# Fitting an antibody Fv to the phosphocarrier protein HPr

The starting design is an antibody Fv whose heavy chain (HC) and light chain (LC) sit against the phosphocarrier protein HPr from Actinomycetes. All structures and effects on binding here come from computation, not experiment.

Target: MFSKTVKVGSSVGLHARPAAKVAQAAADFAEPVTIRSEKGEPVDASSVMMLMTLAAGQGDTLIVESENEAAVRAVSYVLGKDLDI

Starting design: VH: QVQLVESGGGVVQPGGSLRLSCAASGFTFSSYVMHWVRQVPGKGLEWVAIITYKGSKQYYADSVQGRFTISRDNSKKTLFLRMNSLRAEDTAVYYCAKLSYIPRGRNYWGQGTLVTVSS VL: DIQMTQSPSTLSASVGDRVTITCRASQGNYKSVAWYQQKPGKAPKLLIYKVSNLQSGVPSRFSGSGSGTEFTLTITSLQPEDFATYYCQQYYSWFTFGQGTKVEIK

Computed backbone of the complex, before any changes:
């Protein structure tokens, strides 16, 4: 199990559009990818709705986890960029 | 042992209000998003609402938006559904649920509480 | 919204049969699909999440597959306890259940 701590880059947080970009990155991998806050249960990173339930704002700290290290890095990279366009 | 126990169902007239409660035990309630799901007796399932673990955001099905309010009290380990402006189509068994779609996640449902909206 | 259409609505089968239930999403190429089992008077039970991942404690005779807009639940050797109603659900964008498939004894 690999993990990486990431600050949310999107200026509007994980709303539907930024969440969809994160979900697409996670969907590229066969292994499950999860994202959690410090105190919450992990959510499926390939689900837009579950990502939005993190209620994460810009700069919030989230933890990306997967058995595939490349998936952790890919999803963490997308999560850390400002995706609000 | 995890338990979710709904209460507050009953018979109410159209336009009336009810407040459902769900008492949670056996897990760290404040770490999980919570759902309400309903089922008309003998029919299929319909998702109703979800609330974030801190209670900071809530999302609703279109069929109940503006009429129902999901809330939680983490110190009392209780989930709520306040239902206003009830209609005949709201007649259903209402389930409290903890739904997880992740490896090693656990899913728990209550027994349901029946809400009947009739004149 | 993503609608989920199940088929068939009712399925008659015998113990030992291979059973396949299909669920079609109105739009897609998403993998946030779950399957539930429900017996009369009971709450639903999650069987499968993310198309093909078996929930802990669910017998291996249950499996899920699919991609794009078409998803299936398969029971490879139907047992007496498997006579129930099955629901698919998408949880990618909002949460939508299929209308259910009742599996009955032939």
């Amino acid at each position: 199990m690999f993990s990486k701590t990431v600050k949310v880059g999107s200026s509007v947080g994980l709303h539907a559009r930024p969440a969809a970009k994160v979900a697409q990155a996670a969907a590229d991998f066969a292994e499950p990818v999860t994202i959690r806050s410090e105190k919450g249960e992990p959510v499926d990173a390939s689900s837009v709705m579950m990502l939005m339930t993190l209620a994460a704002g810009q700069g919030d700290t989230l933890i990306v986890e997967s058995e595939n290290e490349a998936a952790v890095r890919a999803v963490s990279y997308v999560l850390g960029k400002d995706l609000d366009i | 042992q995890v338990q979710l126990v709904e209460s507050g169902g009953g018979v109410v007239q159209p336009g009336g209000s009810l407040r459902l409660s769900c008492a949670a035990s056996g897990f760290t309630f404040s770490s999980y998003v919570m759902h309400w799901v309903r089922q008309v007796p003998g029919k299929g399932l319909e998702w109703v609402a979800i609330i974030t673990y801190k209670g900071s955001k809530q999302y609703y099905a279109d069929s109940v938006q503006g009429r129902f309010t999901i809330s939680r009290d983490n110190s009392k380990k209780t989930l709520f559904l306040r239902m206003n402006s009830l209609r005949a189509e709201d007649t259903a068994v209402y389930y409290c649920a903890k739904l997880s779609y992740i490896p090693r996640g656990r899913n728990y449902w209550g027994q349901g509480t029946l809400v009947t909206v009739s004149s | 919204d993503i609608q989920m259409t199940q088929s068939p609505s009712t399925l008659s089968a015998s113990v030992g049969d291979r059973v396949t239930i299909t669920c079609r999403a109105s739009q897609g190429n998403y993998k946030s699909v779950a399957w539930y089992q429900q017996k009369p008077g009971k709450a639903p039970k999650l069987l499968i999440y993310k198309v093909s991942n078996l929930q802990s404690g669910v017998p291996s005779r249950f499996s899920g597959s699919g991609s794009g807009t078409e998803f299936t639940l398969t029971i490879t050797s139907l047992q007496p306890e498997d006579f129930a109603t099955y629901y698919c659900q998408q949880y990618y964008s909002w949460f939508t259940f299929g209308q259910g498939t009742k599996v009955e004894i032939k």

Numbering runs sequentially along each chain, not by an antibody scheme. Binder residues carry HC or LC, and unprefixed residues are the target's.

HC CDR-H1 and CDR-H3 meet the loop around Glu41, which forms a salt bridge with HC Lys98. CDR-H2 and LC CDR-L3 cover the helix bearing Val48, Met49 and Thr53. Each candidate is made from, and compared with, the best design so far, called the parent.

## 1. HC p.Tyr53Val

Problem: HC Tyr53, in CDR-H2, hydrogen-bonds to Ser37 and rests on Gly40. Explain briefly how p.Tyr53Val changes predicted binding.

Solution: It leaves predicted binding about as is, and the parent stays. Valine makes no lasting contact and HC Ser31 loses its hydrogen bonds, while LC Tyr91 reaches Asp44. The tyrosine seems dispensable.

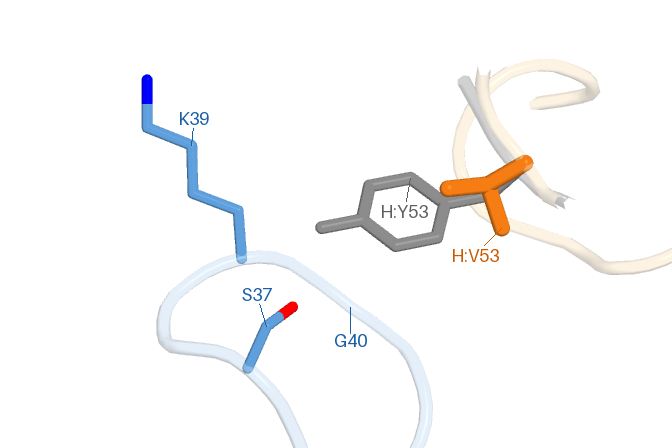
HC p.Tyr53Val near Ser37, Lys39 and Gly40, with the old side chain gray, the new one orange and target residues blue. Dashes in these pictures mark polar contacts in a single prediction; only those that persist from model to model count as bonds in the text.

## 2. HC p.Tyr59Leu

Problem: HC Tyr59, in CDR-H2, lies against Met49 and Met52. What would you expect from p.Tyr59Leu?

Solution: Expect weaker binding, so the mutation is dropped. Leucine only grazes Met49, and HC Tyr101 leaves Met50. A broad ring probably covers the flexible methionines better than a short, branched chain.

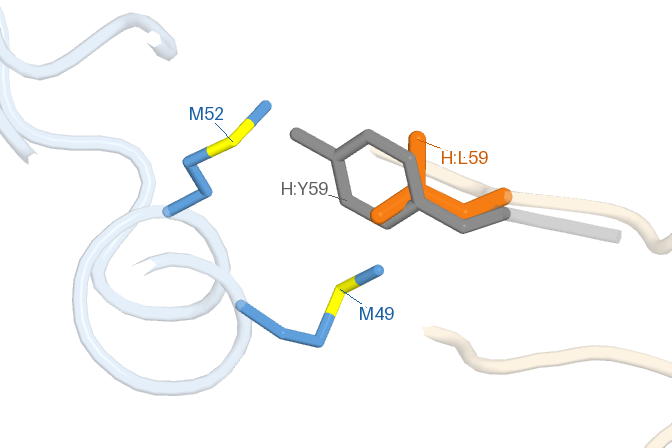
HC p.Tyr59Leu beside Met49 and Met52.

## 3. LC p.Trp94Gly

Problem: LC Trp94, in CDR-L3, also touches Met49. Is predicted binding impaired by p.Trp94Gly?

Solution: No, it is preserved in the prediction, and the parent stays. Glycine hardly reaches Met49, while LC Lys50 gains a hydrogen bond to the Glu31 backbone. The large indole apparently adds little overall.

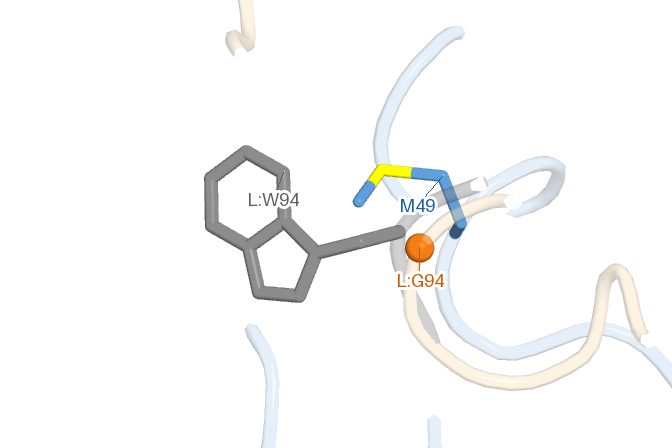
LC p.Trp94Gly beside Met49.

## 4. HC p.Tyr32Ala

Problem: HC Tyr32, in CDR-H1, leans on Glu41. In what direction, if any, would p.Tyr32Ala move predicted binding?

Solution: Upward, and this candidate becomes the parent. Alanine only brushes Glu41, which also loses its contacts with HC Ser100 and HC Ile102, but HC Ser31 now meets Gly40. Removing the ring may let CDR-H1 settle against the target loop.

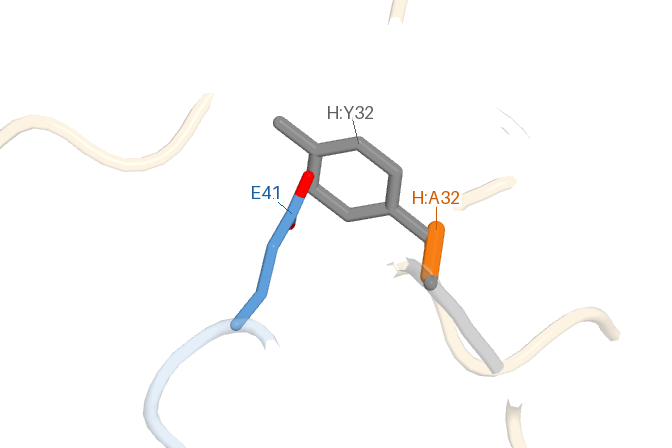
HC p.Tyr32Ala beside Glu41.

## 5. LC p.Tyr92Gln

Problem: LC Tyr92, in CDR-L3, packs against Ser46 and Val48, and its backbone hydrogen-bonds to those of Val48 and Met49. Should p.Tyr92Gln go into an affinity-maturation round?

Solution: No; it is predicted to undermine binding severely. The backbone bonds survive, but the packing goes, and new hydrogen bonds from CDR-L1 do not compensate. Polar glutamine is probably a poor cover for nonpolar Val48.

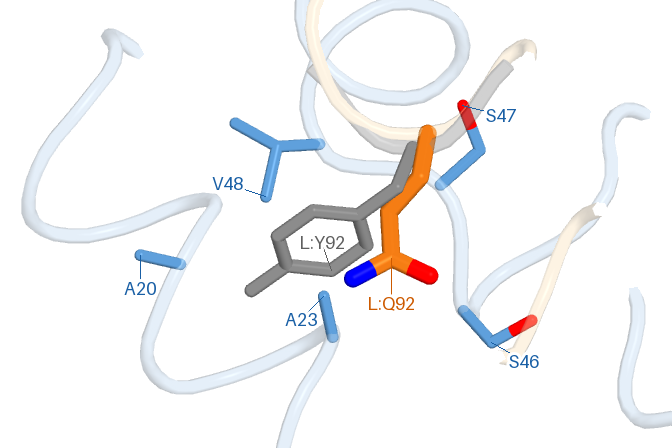
LC p.Tyr92Gln with Ala20, Ala23, Ser46, Ser47 and Val48.

## 6. HC p.Tyr59Phe

Problem: HC Tyr59 still rests on Met49 and Met52. Relative to the parent, would p.Tyr59Phe be expected to raise or lower binding?

Solution: Neither; binding would likely be unchanged, and tyrosine stays. Phenylalanine keeps both methionine contacts. Together with the leucine result, this suggests that the ring matters and the hydroxyl does not.

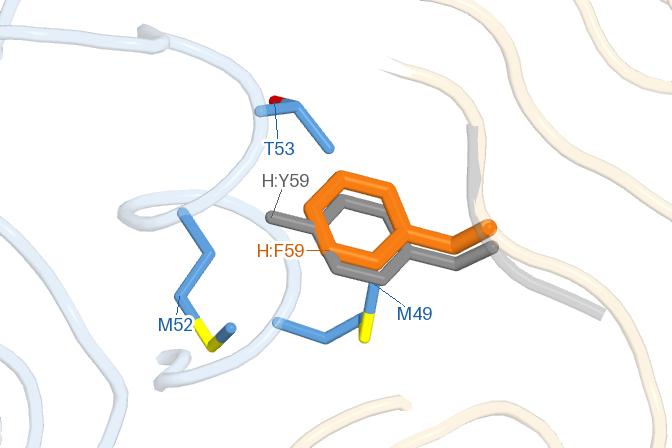
HC p.Tyr59Phe with Met49, Met52 and Thr53.

## 7. LC p.Tyr92Leu

Problem: LC Tyr92 covers Ser46 and Val48 at the start of the helix. Explain briefly how p.Tyr92Leu changes predicted binding.

Solution: It erodes predicted binding and is discarded. Like glutamine, leucine keeps the backbone bonds but loses the packing, though the penalty is smaller. Hydrophobicity alone seems insufficient without the ring's reach and flat face.

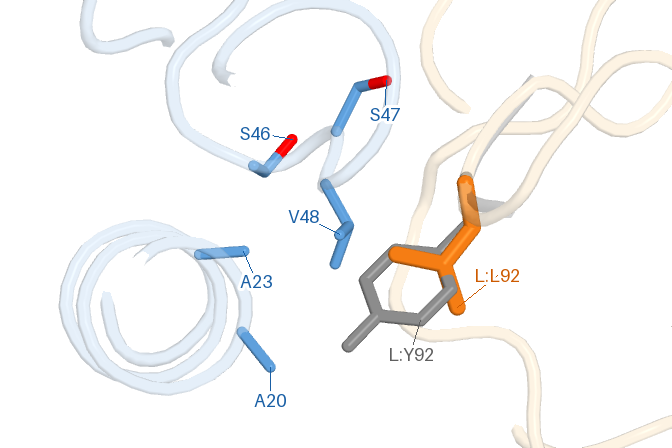
LC p.Tyr92Leu with Ala20, Ala23, Ser46, Ser47 and Val48.

## 8. HC p.Ala32Ser

Problem: HC Ala32 sits in faint contact with Glu41. What would you expect from p.Ala32Ser?

Solution: Expect roughly unchanged binding; alanine stays. Serine is just as marginal a contact, and HC Ser31 loses its bond to the Lys39 backbone. Either small residue appears to fit.

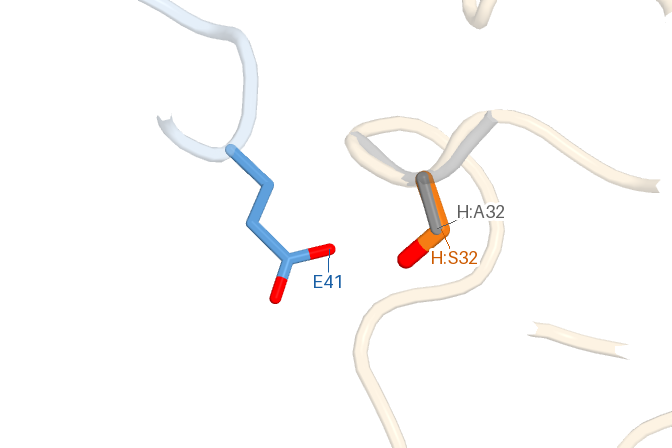
HC p.Ala32Ser beside Glu41.

## 9. LC p.Trp94Arg

Problem: LC Trp94 lies against Met49. Is predicted binding impaired by p.Trp94Arg?

Solution: Not at all; the prediction improves, making this the new parent. Arginine also packs against Met49, plausibly through its aliphatic stem. No new salt bridge appears, and the contacts do not explain the gain.

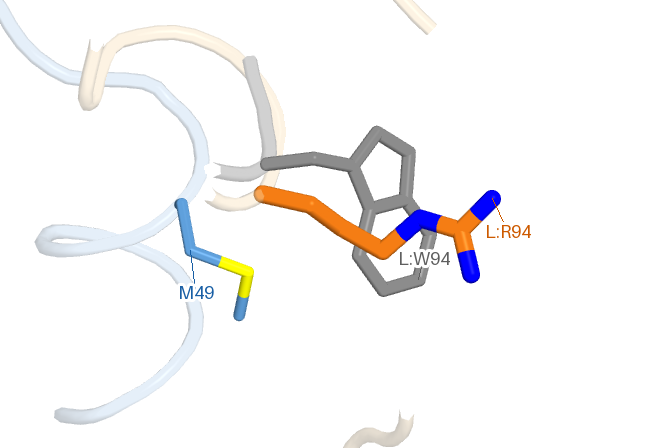
LC p.Trp94Arg beside Met49.

## 10. HC p.Ala32Asn/p.Tyr59Met/p.Ile102Trp

Problem: HC Ala32 grazes Glu41, HC Tyr59 covers Met49 and Met52, and HC Ile102, in CDR-H3, touches Thr34, Pro42, Val43 and Asp44. In what direction, if any, would p.Ala32Asn/p.Tyr59Met/p.Ile102Trp move predicted binding?

Solution: Downward, so none is kept. Asparagine packs against Glu41, methionine misses Met52, and tryptophan trades Val43 and Asp44 for packing and a hydrogen bond with Glu41. Losing the HC Tyr59 ring may contribute, but the effects cannot be separated.

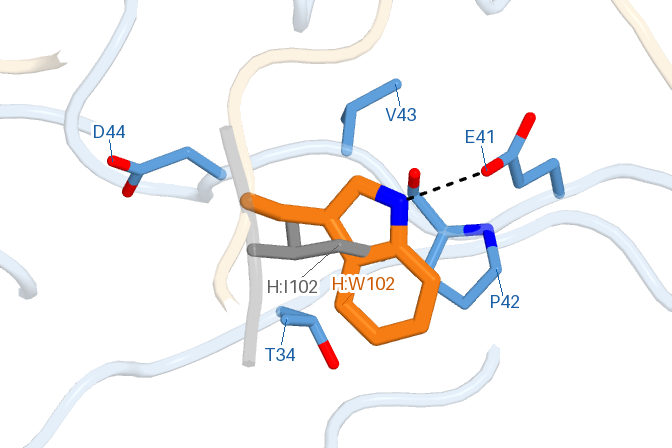
HC p.Ile102Trp with Thr34, Glu41, Pro42, Val43 and Asp44.

## 11. HC p.Pro103Ala and LC p.Lys50Arg/p.Phe95Leu

Problem: HC Pro103 rests on Pro32; LC Lys50, in CDR-L2, skims Ala30, Pro32 and Ser46; and LC Phe95 contacts Met49 and Met50. Should HC p.Pro103Ala with LC p.Lys50Arg/p.Phe95Leu go into affinity maturation?

Solution: Optional; predicted binding seems unaffected, and the parent stays. Arginine forms a salt bridge with Asp44 and hydrogen-bonds to the Ala26, Phe29 and Ala30 backbones. Alanine loses Pro32 and leucine only grazes Met49, so polar gains may offset lost packing.

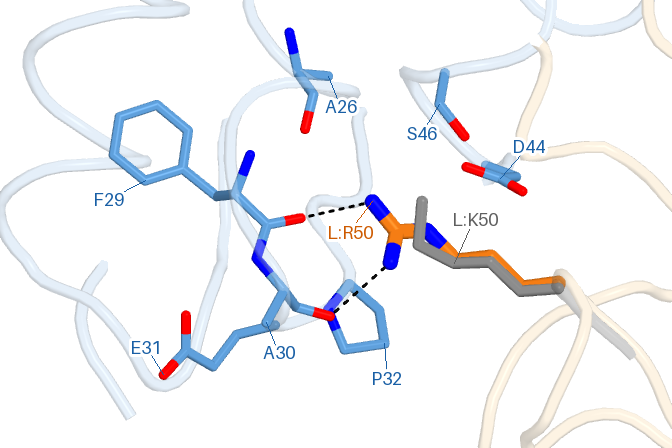
LC p.Lys50Arg with Ala26, Phe29, Ala30, Glu31, Pro32, Asp44 and Ser46.

## 12. HC p.Val33Pro

Problem: HC Val33, in CDR-H1, touches Thr53. Would p.Val33Pro be expected to raise or lower binding?

Solution: Neither, most likely, and valine stays. Proline keeps the Thr53 contact, although HC Ile50 loses its own. A compact nonpolar side chain seems sufficient here.

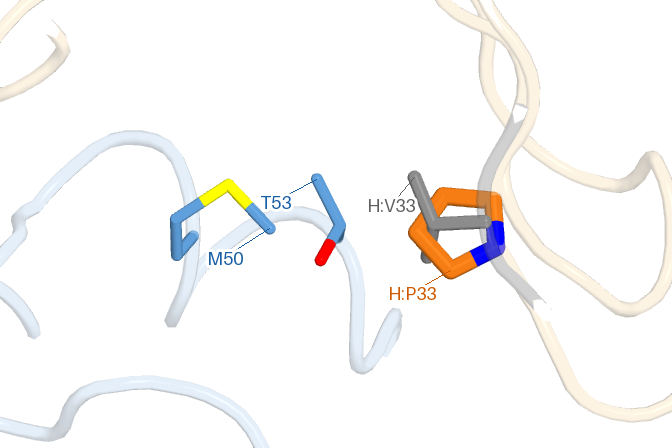
HC p.Val33Pro with Met50 and Thr53.

## 13. HC p.Ser56Asn/p.Ile102Thr and LC p.Ser32Ala

Problem: HC Ser56, in CDR-H2, brushes Ala55; HC Ile102 spans Thr34 and Pro42 to Asp44; and LC Ser32, in CDR-L1, hydrogen-bonds to the Ser46 backbone. Explain how HC p.Ser56Asn/p.Ile102Thr with LC p.Ser32Ala changes predicted binding.

Solution: It boosts predicted binding, and all three carry forward. Asparagine still only brushes Ala55, threonine gives up just Asp44, and alanine packs against Ser47. LC Lys31, LC Tyr49 and LC Lys50 gain contacts with Ala27, Pro32 and Ala26, respectively. Smaller side chains may let the LC seat closer, but no single mutation can be credited.

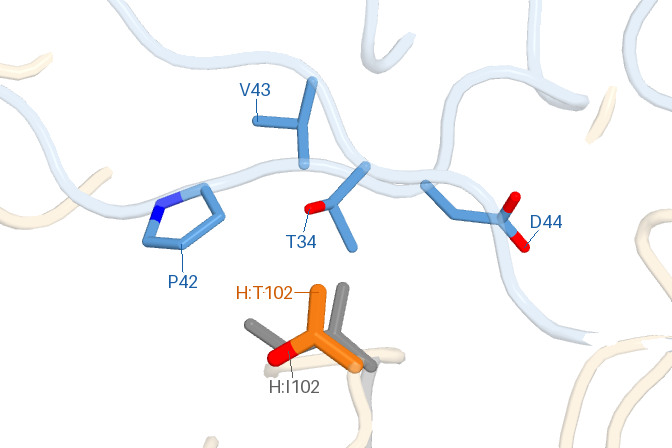
HC p.Ile102Thr with Thr34, Pro42, Val43 and Asp44.

## 14. HC p.Tyr53Leu

Problem: HC Tyr53 hydrogen-bonds to Ser37 and lies on Lys39 and Gly40. What would you expect from p.Tyr53Leu?

Solution: Expect about the same binding; the parent stays. Leucine scarcely reaches Ser37 and Gly40. As with valine, the lost contacts seem to cost little, perhaps because water readily replaces them.

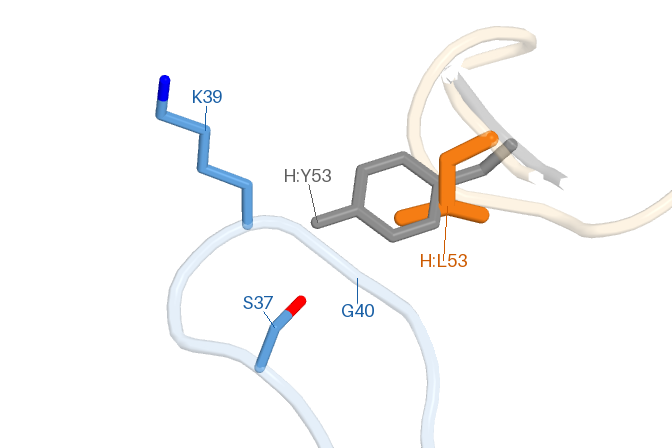
HC p.Tyr53Leu near Ser37, Lys39 and Gly40.

## 15. LC p.Tyr91Trp

Problem: LC Tyr91, in CDR-L3, packs against Asp44 and Ser47, hydrogen-bonding to the former and, through its backbone, to the latter. Is predicted binding impaired by p.Tyr91Trp?

Solution: Yes, the prediction worsens, and tyrosine stays. Tryptophan loses the Asp44 hydrogen bond and the Ser47 packing. LC Lys50 gains a salt bridge with Asp44, but contacts with Thr53, Pro42 and Ala27 disappear. The bulkier ring probably displaces its neighbors.

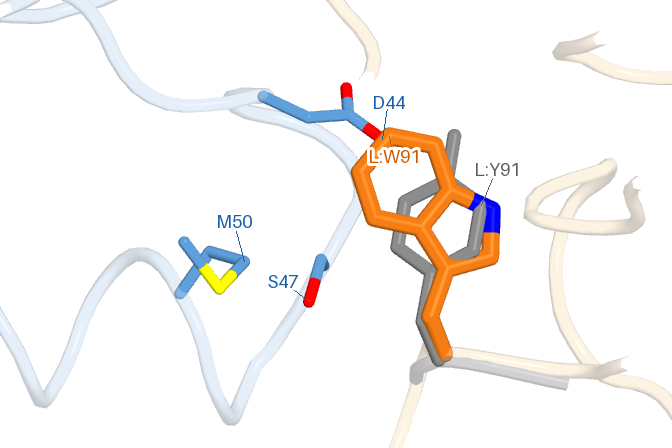
LC p.Tyr91Trp with Asp44, Ser47 and Met50.

## What this target wants

The best design is candidate 13, carrying HC p.Tyr32Ala/p.Ser56Asn/p.Ile102Thr and LC p.Ser32Ala/p.Trp94Arg. It is predicted to bind far better than the starting design, with a confidently modelled interface.

Final design: VH: QVQLVESGGGVVQPGGSLRLSCAASGFTFSSAVMHWVRQVPGKGLEWVAIITYKGNKQYYADSVQGRFTISRDNSKKTLFLRMNSLRAEDTAVYYCAKLSYTPRGRNYWGQGTLVTVSS VL: DIQMTQSPSTLSASVGDRVTITCRASQGNYKAVAWYQQKPGKAPKLLIYKVSNLQSGVPSRFSGSGSGTEFTLTITSLQPEDFATYYCQQYYSRFTFGQGTKVEIK

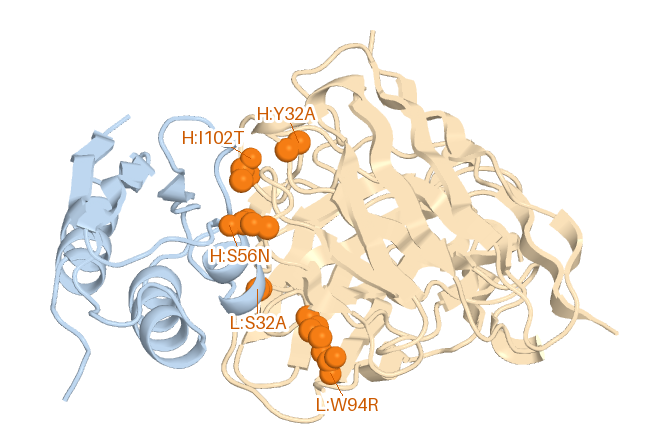
The final complex, with the target pale blue, the binder pale orange and side chains that differ from the start as orange spheres.

The predictions favor aromatic rings along the target's methionine-rich helix: tyrosine at LC 92 over Val48, and tyrosine or phenylalanine at HC 59 over Met49 and Met52. They also favor tyrosine at LC 91, where it bonds to Asp44, and arginine at LC 94.

Beside Glu41, they favor alanine or serine at HC 32, with the HC Lys98 salt bridge retained but untested. Threonine at HC 102, asparagine at HC 56 and alanine at LC 32 are supported only as a set. HC 53 tolerates aliphatic replacements, and HC 33 accepts proline.

The predictions argue against giving up the ring at LC 92 or HC 59, enlarging LC 91 to tryptophan, or keeping a bulky tyrosine at HC 32.